The target is the nitrite reductase small subunit NirD from Alteromonadales.

Target sequence: MTTLAYADEQLSTATQSQRWVDICRQDQLIEDTGVAALLENGKQVAIFQLALKAQQIYAVSNFDPIGQANVLYRGIVGCVNSEPVVASPLFKQPFSLIDGRCVTDESISISVYPTRINDGKVQLLISD

Starting nanobody, numbered sequentially like the target: EVQLVESGGGLVQAGGSLRLSCVASGITISGSLLAWYRQPPGNERDWVATINLDVPTYADSVKGRFTVSRDNAKNTLYLQMNSLEPEDTATYYCWDRKHKIWGQGTLVTVSS

Modelled complex:
């Protein structure tokens, strides 16, 4: 019994592996208020459930690249042209919760994670 | 040399369909979050659809009518637009978050 097949299989998957990971229960989210979570890879995410978007859940990097701090979960949520955004609590720049771009400076963006609800739990799709 | 180029726009009757393409050159779009936006005449740019790690999301105004997809082998993002309405008239742009670039746009006109 050997593991030779495992090594070859890993080489053939040069693209990133993707997996849905449990982050929290849905009932731990507070409407229009961010929740911070720490991923196994050390990255922090900010998770929002928006009342105005039919309780849609959004997940973005918690790191504000302009303010250089993990603070976006404390940001103020809103909409710009029906696009949901979070405004950084430090410098008020709006980041799209959909695609991560800074709406006022499109040369800057943050990471966005797909979300879903599975058996009452919030899951994020993580790519290694 | 790095660019996104949209195509497939044109004039179409209400109720009709179009398929937009966004071809990337100089970069690889696999692994990127990609989005479609549109700018109606005289209005600001609105979000339409996003595909992120092959998970699509849609603006409420287009759900059920539009489908976003990606073909990594062709380095191309698509937007299939069905049941078009005059309110869908706009210039459509694609956007790549990883490389922070926009295409130049393709005009879609939906006549009643």
């Amino acid at each position: 019994m050997t593991t030779l097949a495992y090594a070859d299989e890993q080489l053939s998957t040069a693209t990133q592996s993707q997996r849905w990971v449990d982050i929290c229960r849905q009932d731990q989210l507070i409407e229009d208020t961010g929740v911070a979570a720490l991923l196994e890879n050390g990255k922090q995410v900010a998770i929002f459930q928006l009342a105005l978007k039919a309780q849609q859940i959004y997940a973005v990097s918690n790191f504000d690249p302009i303010g250089q701090a993990n603070v976006l979960y404390r940001g103020i949520v809103g909409c710009v042209n029906s696009e949901p955004v979070v405004a950084s609590p430090l410098f008020k720049q709006p980041f799209s919760l959909i695609d991560g771009r800074c709406v006022t400076d499109e040369s800057i963006s943050i990471s966005v994670y797909p979300t879903r609800i599975n058996d009452g739990k919030v899951q994020l799709l993580i790519s290694d | 040399e790095v660019q996104l180029v949209e195509s497939g726009g044109g004039l179409v009757q209400a109720g009709g369909s179009l398929r937009l393409s966004c071809v990337a050159s100089g970069i690889t779009i696999s692994g990127s979050l990609l989005a479609w936006y549109r700018q109606p005449p005289g209005n600001e740019r609105d979000w339409v659809a996003t595909i992120n790690l092959d998970v699509p999301t849609y603006a409420d105004s287009v759900k059920g009518r539009f489908t976003v997809s990606r073909d990594n082998a062709k380095n191309t993002l698509y937007l299939q637009m069905n049941s078009l309405e005059p309110e869908d008239t706009a210039t459509y742009y694609c956007w790549d978050r990883k490389h922070k670039i926009w295409g130049q746009g393709t005009l879609v006109t939906v006549s009643s």

All structures and effects on binding described here are computational predictions, not measurements.

## Trial 1: CDR2

Changing the nanobody's Thr50 to Arg is predicted to roughly match the incumbent, the best design so far. Threonine packs against target Ile98, and arginine keeps that contact while adding a hydrogen bond to the same residue's backbone. The extra bond brings no clear advantage, so Thr50 stays.

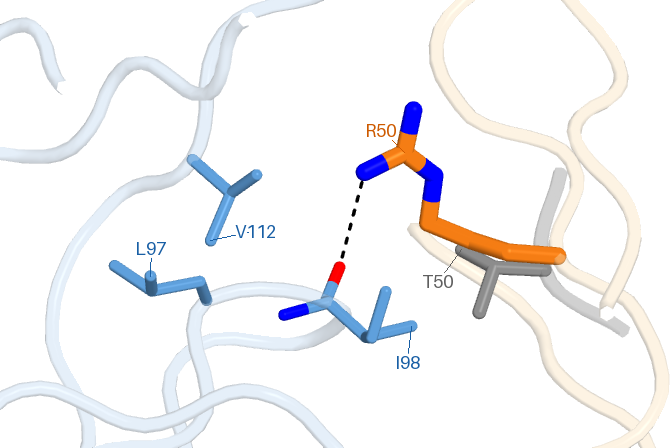
Thr50 to Arg beside target Leu97, Ile98 and Val112, with the old side chain gray, the new one orange and the target blue. Here and below, any dashes link polar atoms that lie close in one sampled model; a bond that most other predictions lack is treated as absent in the text.

## Trial 2: CDR2 and CDR3

With Asn52 to Asp and Lys100 to Gln, the predicted interface is far worse than the incumbent's. Asn52 normally hydrogen bonds to the backbone of target Val112 and touches Pro114, while Lys100 lies against target Ser107 and Ile108. Both substitutions make the binder more negative near an acidic surface, which may be unfavorable, but the variant has no reliable placement to inspect.

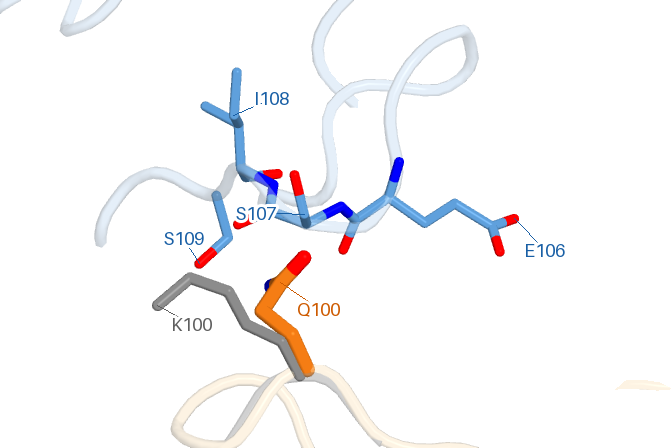
Lys100 to Gln, overlaid on the earlier pose, with target Glu106, Ser107, Ile108 and Ser109.

## Trial 3: All three CDRs

For Leu33 to Pro, Ala35 to Ser, Thr50 to Ala and Trp95 to Phe, the model predicts severely impaired binding. In the incumbent these residues gather around target Ile98, Asp99, Arg101 and Val112. Three of the replacements are smaller and proline restricts the backbone, so the fit may loosen, though no dependable pose confirms this.

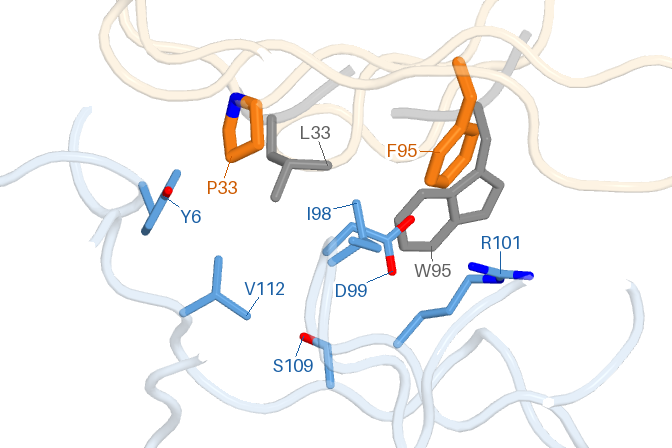
Trp95 to Phe and Leu33 to Pro, with target Tyr6, Ile98, Asp99, Arg101, Ser109 and Val112.

## Trial 4: CDR3

Trp95 to Leu with Arg97 to Ile is predicted to underperform the incumbent by a wide margin. Trp95 rests on target Asp99 and Arg101, and Arg97 hydrogen bonds to target Ser109 and the Ile110 backbone. Aliphatic side chains offer neither the broad ring nor the donors, which may explain why the model cannot settle on a complex.

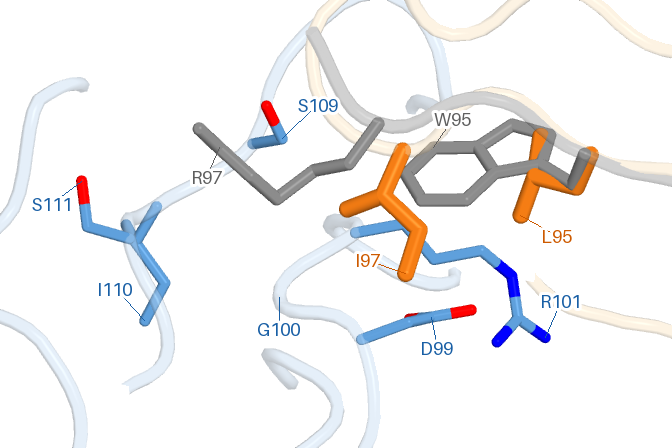
Arg97 to Ile and Trp95 to Leu, overlaid on the earlier pose, with target Asp99, Gly100, Arg101, Ser109, Ile110 and Ser111.

## Trial 5: CDR1

Leu33 to Val gives a predicted interface worse than the incumbent's. Leucine spans target Asp99 and Val112, whereas the shorter valine reaches only Asp99. The binder's Asn52 also loses its bond to the Val112 backbone. Arg97 gains one to the backbone of target Asp99, apparently too little to compensate.

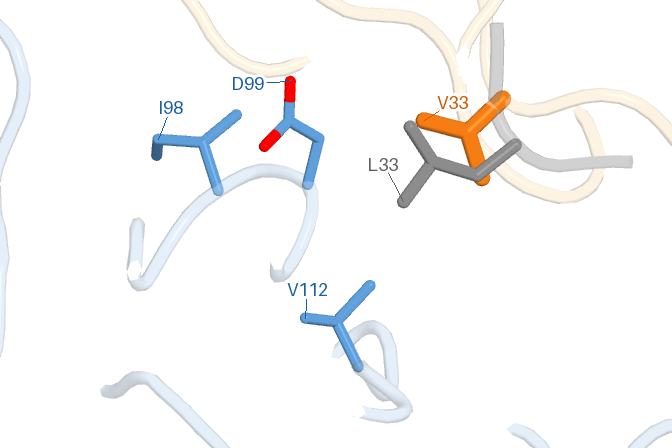
Leu33 to Val, with target Ile98, Asp99 and Val112.

## Trial 6: A set across the CDRs

Modelled binding is greatly impaired by Ser32 to Thr, Leu33 to Val, Asn52 to Leu and Arg97 to Asn. Ser32 has no stable contact to lose, but leucine cannot reproduce Asn52's bond to the target, and asparagine has much less reach than Arg97. With no trustworthy pose, the cause remains open.

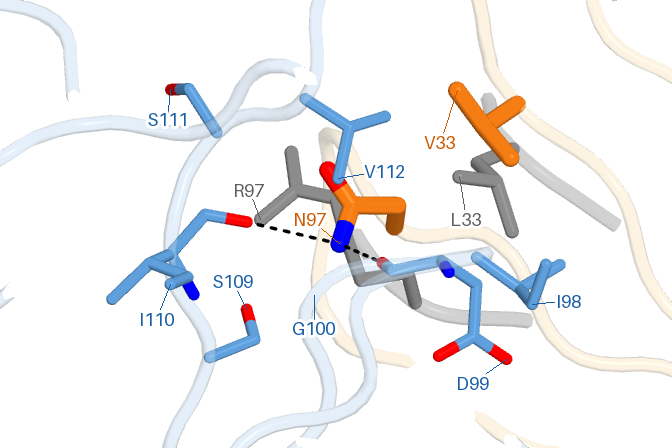
Arg97 to Asn and Leu33 to Val, with target Ile98, Asp99, Gly100, Ser109, Ile110, Ser111 and Val112.

## Trial 7: CDR1 and CDR2

The set Ser32 to Asn, Leu33 to Val, Leu53 to Thr and Thr57 to Arg is predicted to outperform the incumbent, and all four are carried forward. Thr57 made no lasting contact. Arg57 hydrogen bonds to target Gln56, Thr115 and the Ile57 backbone, and packs against Tyr58 and Ile98. In the framework, Trp47 gains a backbone bond to target Asn81 and contact with Pro84, while Asp60 forms a salt bridge with target Lys53.

There are losses too. Val33 only grazes target Asp99, Thr53 keeps just target Leu125 from leucine's wider patch, and Asn32 remains unengaged. The binder's Tyr37 and Asn52 lose their bonds to target Asp99 and Val112, respectively. Arg57 is a plausible source of the gain, but this trial does not isolate it.

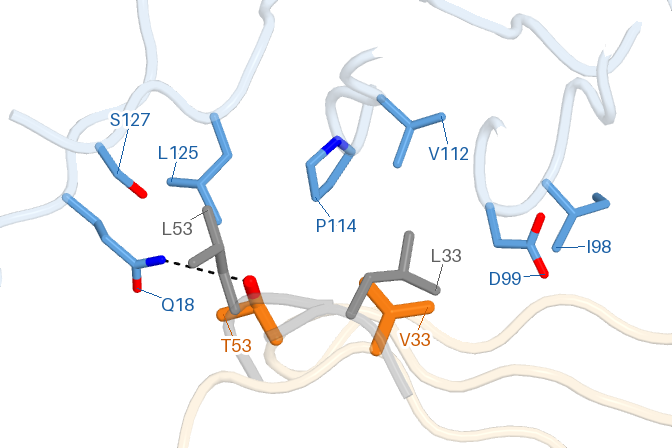
Leu53 to Thr and Leu33 to Val, with target Gln18, Ile98, Asp99, Val112, Pro114, Leu125 and Ser127.

## Trial 8: CDR2 and CDR3

With Thr50 to Ile, Ala59 to Ile, Arg97 to Lys and Lys100 to Leu, the predicted interface is much worse than the incumbent's, and its geometry is uncertain. The isoleucines add bulk near target Ile98 and Ser82. Leucine cannot make Lys100's bond to the backbone of target Ser107, and lysine may not sustain Arg97's bonds to target Asp99, Ser109 and Ile110. Any of these could contribute.

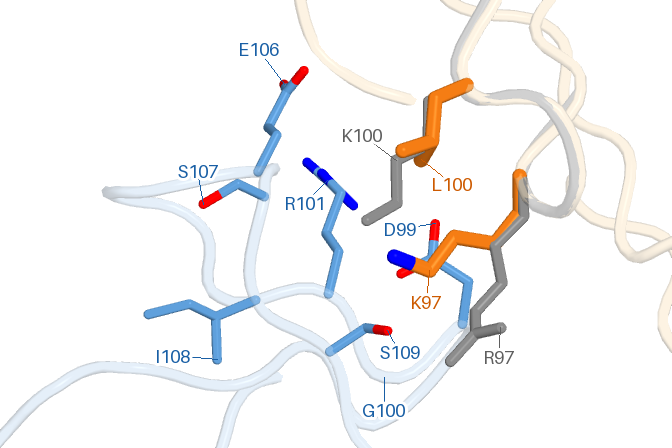
Arg97 to Lys and Lys100 to Leu, overlaid on the earlier pose, with target Asp99, Gly100, Arg101, Glu106, Ser107, Ile108 and Ser109.

## Trial 9: CDR2 and CDR3

For Thr50 to Gly, Asn52 to Phe, Arg97 to Lys and Lys98 to Arg, the model predicts sharply impaired binding, with no convincing complex. Glycine removes the side chain that meets target Ile98, and phenylalanine puts a large ring where Asn52 meets target Pro114. Arg97's branched set of donors is again lost, while Lys98 has no steady partner. The effects cannot be separated.

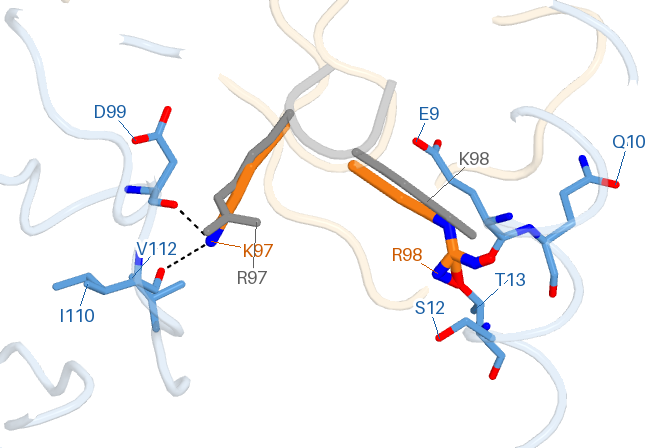
Arg97 to Lys and Lys98 to Arg, with target Glu9, Gln10, Ser12, Thr13, Asp99, Ile110 and Val112.

## Trial 10: CDR2 and CDR3

Val55 to Tyr, Arg57 to Asn, Trp95 to Gln and His99 to Gln together are predicted to fall far below the incumbent. His99 makes no regular contact, but the others do. Tyrosine may crowd Val55's site on target Trp20 and Pro114, asparagine is probably too short for Arg57's network, and glutamine lacks Trp95's ring. No reliable pose is available to test these explanations.

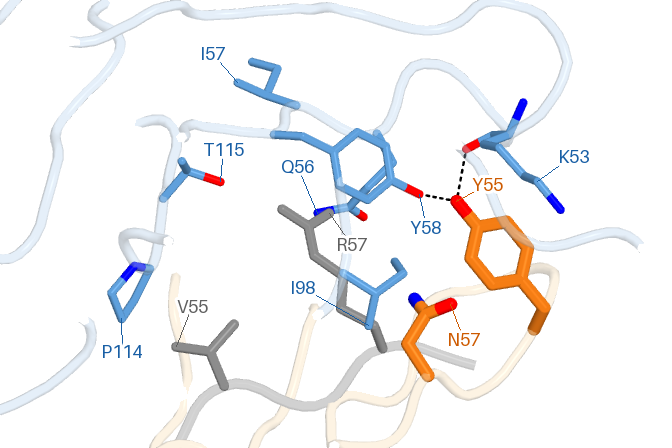
Arg57 to Asn and Val55 to Tyr, with target Lys53, Gln56, Ile57, Tyr58, Ile98, Pro114 and Thr115.

## Trial 11: CDR3

Arg97 to Met with Lys98 to Asp yields a predicted interface far worse than the incumbent's. Methionine is long but cannot donate arginine's hydrogen bonds, and it merely brushes target Ser109. The binder shifts, and its Trp95 leaves target Asp99 and Arg101. Position 98 has no steady contact before or after, making the loss of Arg97 the likelier cause.

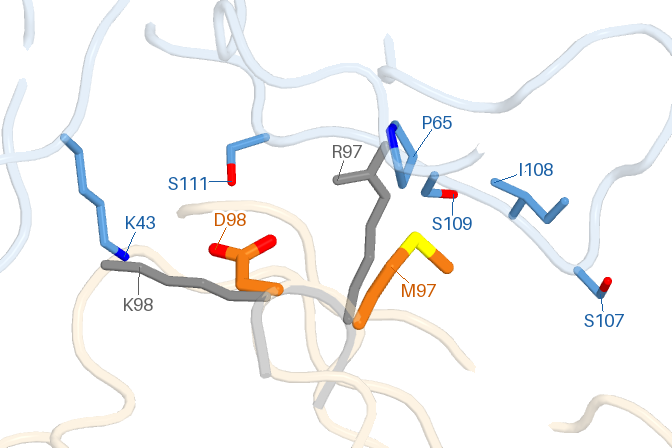
Arg97 to Met and Lys98 to Asp, with the old binder overlaid on the new pose, near target Lys43, Pro65, Ser107, Ile108, Ser109 and Ser111.

## Trial 12: CDR1 and CDR3

Modelled binding improves with Thr28 to Ser and Lys98 to Asp, and this variant becomes the incumbent. Neither position holds a contact with the target in either form, so direct interactions do not explain the gain. Nearby, Val33 now packs against target Asp99, and Trp95 trades packing on Asp99 for a hydrogen bond to it while also reaching target Glu106. Since Asp98 is tolerated here, Met97 looks more responsible for the previous result.

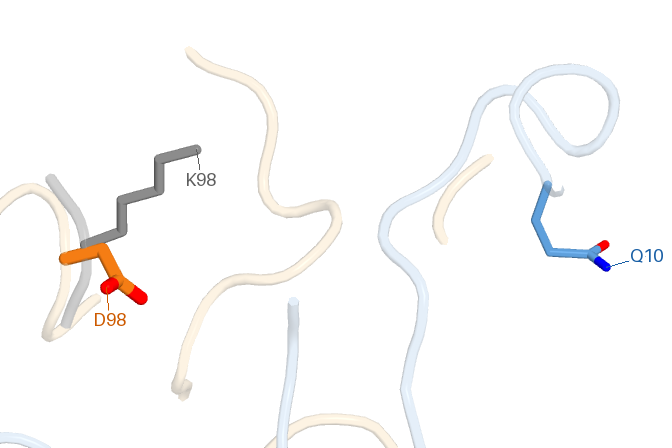
Lys98 to Asp, with target Gln10.

## Trial 13: CDR2 and CDR3

Thr50 to Trp with Arg97 to Lys is predicted to trail the incumbent badly, and the model finds no secure placement. Tryptophan may be too bulky against target Ile98. Lysine keeps the charge but may fail to bridge the backbones of target Asp99 and Ile110. Every Lys97 variant so far also changes position 50, so lysine's own effect is unresolved.

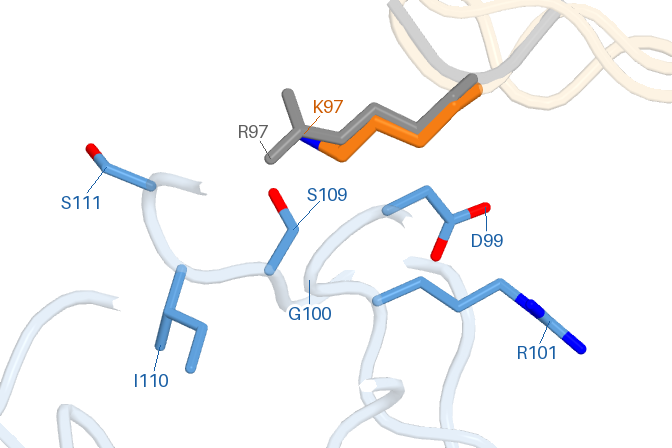
Arg97 to Lys, overlaid on the earlier pose, with target Asp99, Gly100, Arg101, Ser109, Ile110 and Ser111.

## Trial 14: CDR2

For Arg57 to His, the predicted interface is far worse than the incumbent's. Histidine still packs against target Tyr58 and Ile98 but loses the bonds to Gln56, Ile57 and Thr115. The binder's Val33 contact and Trp95 bond with target Asp99 also disappear. Packing alone seems insufficient at position 57.

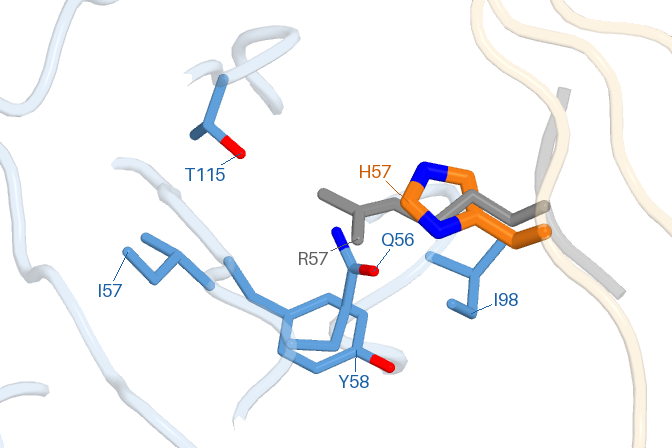
Arg57 to His, with target Gln56, Ile57, Tyr58, Ile98 and Thr115.

## Trial 15: CDR3

The model predicts heavily impaired binding for Arg97 to Phe. A rigid, nonpolar ring cannot donate hydrogen bonds to the backbones of target Asp99 and Ile110, and no credible pose emerges. As a lone substitution, this is the most direct evidence that Arg97 matters.

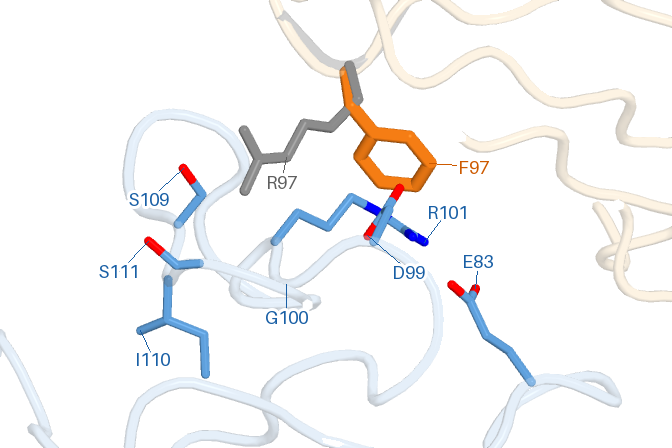
Arg97 to Phe, overlaid on the earlier pose, with target Glu83, Asp99, Gly100, Arg101, Ser109, Ile110 and Ser111.

## Trial 16: CDR2

Thr53 to Leu with Ala59 to Phe is predicted to perform about as well as the incumbent, which is retained. Leucine extends from target Leu125 to Pro114 and Ser127, and phenylalanine packs against target Ser82, which alanine scarcely reached. However, the binder's Trp47 loses its backbone bond to target Asn81, and Arg57 loses contact with target Ile98. Gains and losses may cancel.

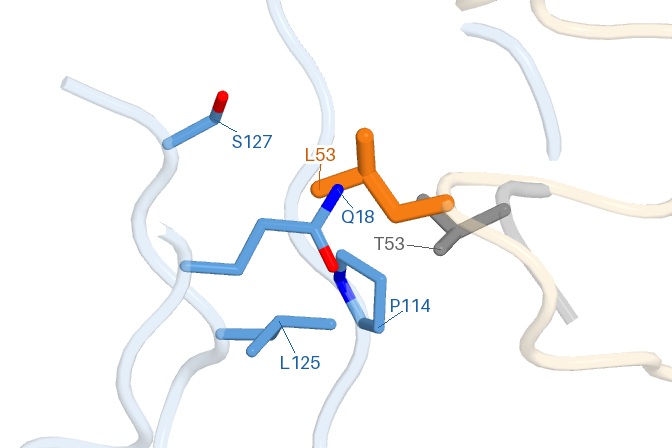
Thr53 to Leu, with target Gln18, Pro114, Leu125 and Ser127.

## Trial 17: CDR2

With Arg57 to Gln, the predicted interface is worse than the incumbent's. Glutamine keeps only the contact with target Ile98, and a new contact between the binder's Thr53 and target Gln18 does not make up the difference. Like histidine, glutamine is polar yet forms none of arginine's bonds, suggesting that reach and multiple donors both matter.

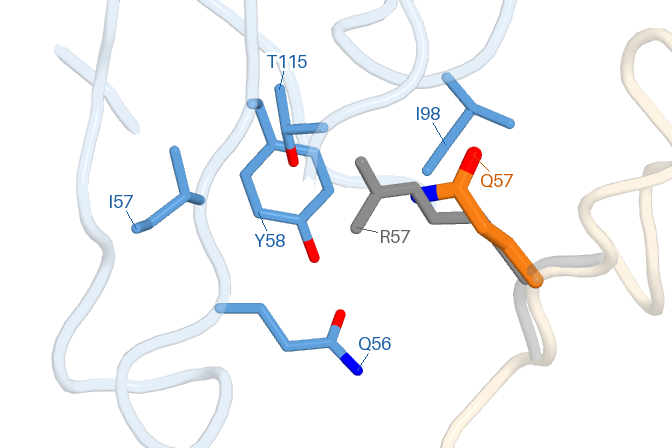
Arg57 to Gln, with target Gln56, Ile57, Tyr58, Ile98 and Thr115.

## Trial 18: CDR2

Modelled binding is impaired by Asn52 to Ile with Thr53 to Ser. Isoleucine adds target Val112 to the existing Pro114 contact, and serine exchanges packing on target Leu125 for a hydrogen bond to Gln18. Both look reasonable, so the contacts do not explain the decline.

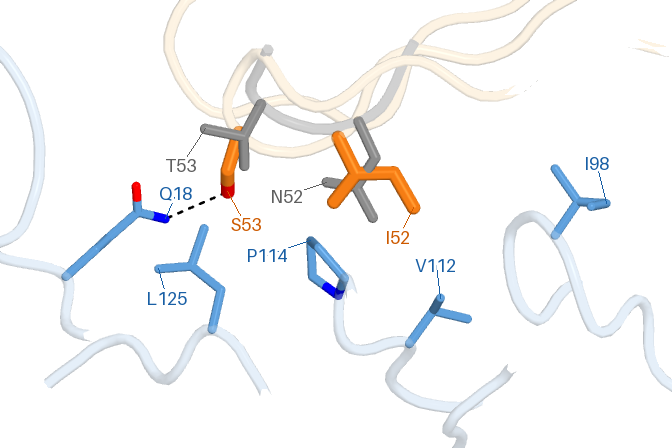
Asn52 to Ile and Thr53 to Ser, with target Gln18, Ile98, Val112, Pro114 and Leu125.

## Trial 19: CDR2

Thr53 to Ser alone is predicted to outperform the incumbent and is kept. Serine again gives up target Leu125 and bonds to Gln18, perhaps because its hydroxyl orients more freely without threonine's methyl group. The comparison also isolates Ile52 as the liability in the previous trial, despite its extra packing.

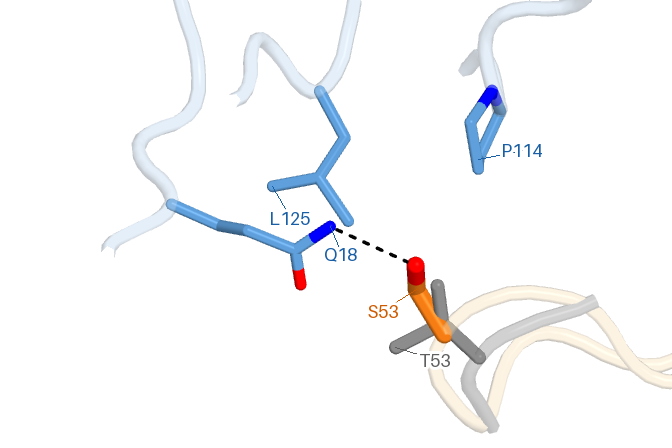
Thr53 to Ser, with target Gln18, Pro114 and Leu125.

## What the predictions favor

The best design overall comes from trial 19. It carries Thr28 to Ser, Ser32 to Asn, Leu33 to Val, Leu53 to Ser, Thr57 to Arg and Lys98 to Asp, and its confidently modelled interface is predicted to be far better than the starting one.

Final sequence: EVQLVESGGGLVQAGGSLRLSCVASGISISGNVLAWYRQPPGNERDWVATINSDVPRYADSVKGRFTVSRDNAKNTLYLQMNSLEPEDTATYYCWDRDHKIWGQGTLVTVSS

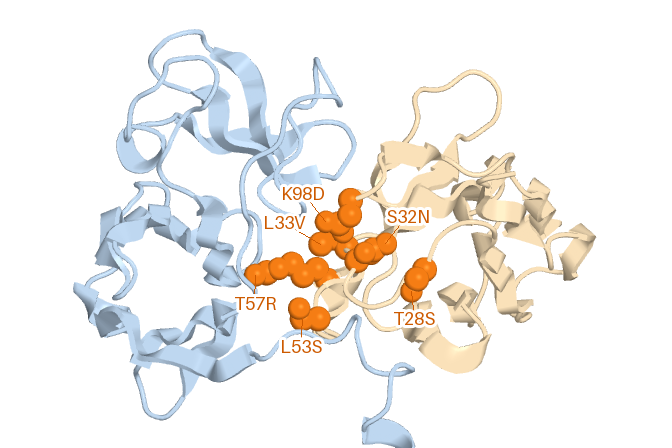
The whole final complex, with the target pale blue, the binder pale orange and side chains that differ from the start as orange spheres.

Above all, the predictions favor two arginines whose long side chains donate several hydrogen bonds. Arg57 links target Gln56, Thr115 and the Ile57 backbone, while Arg97 bridges the backbones of target Asp99 and Ile110. At position 53, they favor a small hydroxyl side chain that bonds to target Gln18. Asparagine is preferred to isoleucine at position 52, beside target Pro114.

The supporting residues are less well tested individually. The binder's Val55 packs on target Trp20 and Pro114, Thr50 on target Ile98, and Val33 on target Asp99, although valine alone fares worse than leucine in the starting design. Trp95 supplies a broad ring and a donor to target Asp99, Arg101 and Glu106, and Lys100 lies against target Glu106 and Ser107. From the framework, Tyr37 bonds to target Glu83 and Arg101, Glu44 and Trp47 to Asn81, Asp60 to Lys53, and Trp102 to Glu106.

The predictions argue against replacing either arginine, and suggest caution with Trp95, whose replacements appear only in sets that fare poorly. They also discourage adding nonpolar bulk just to gain contact: on this target, well-placed hydrogen bonds appear to count for more.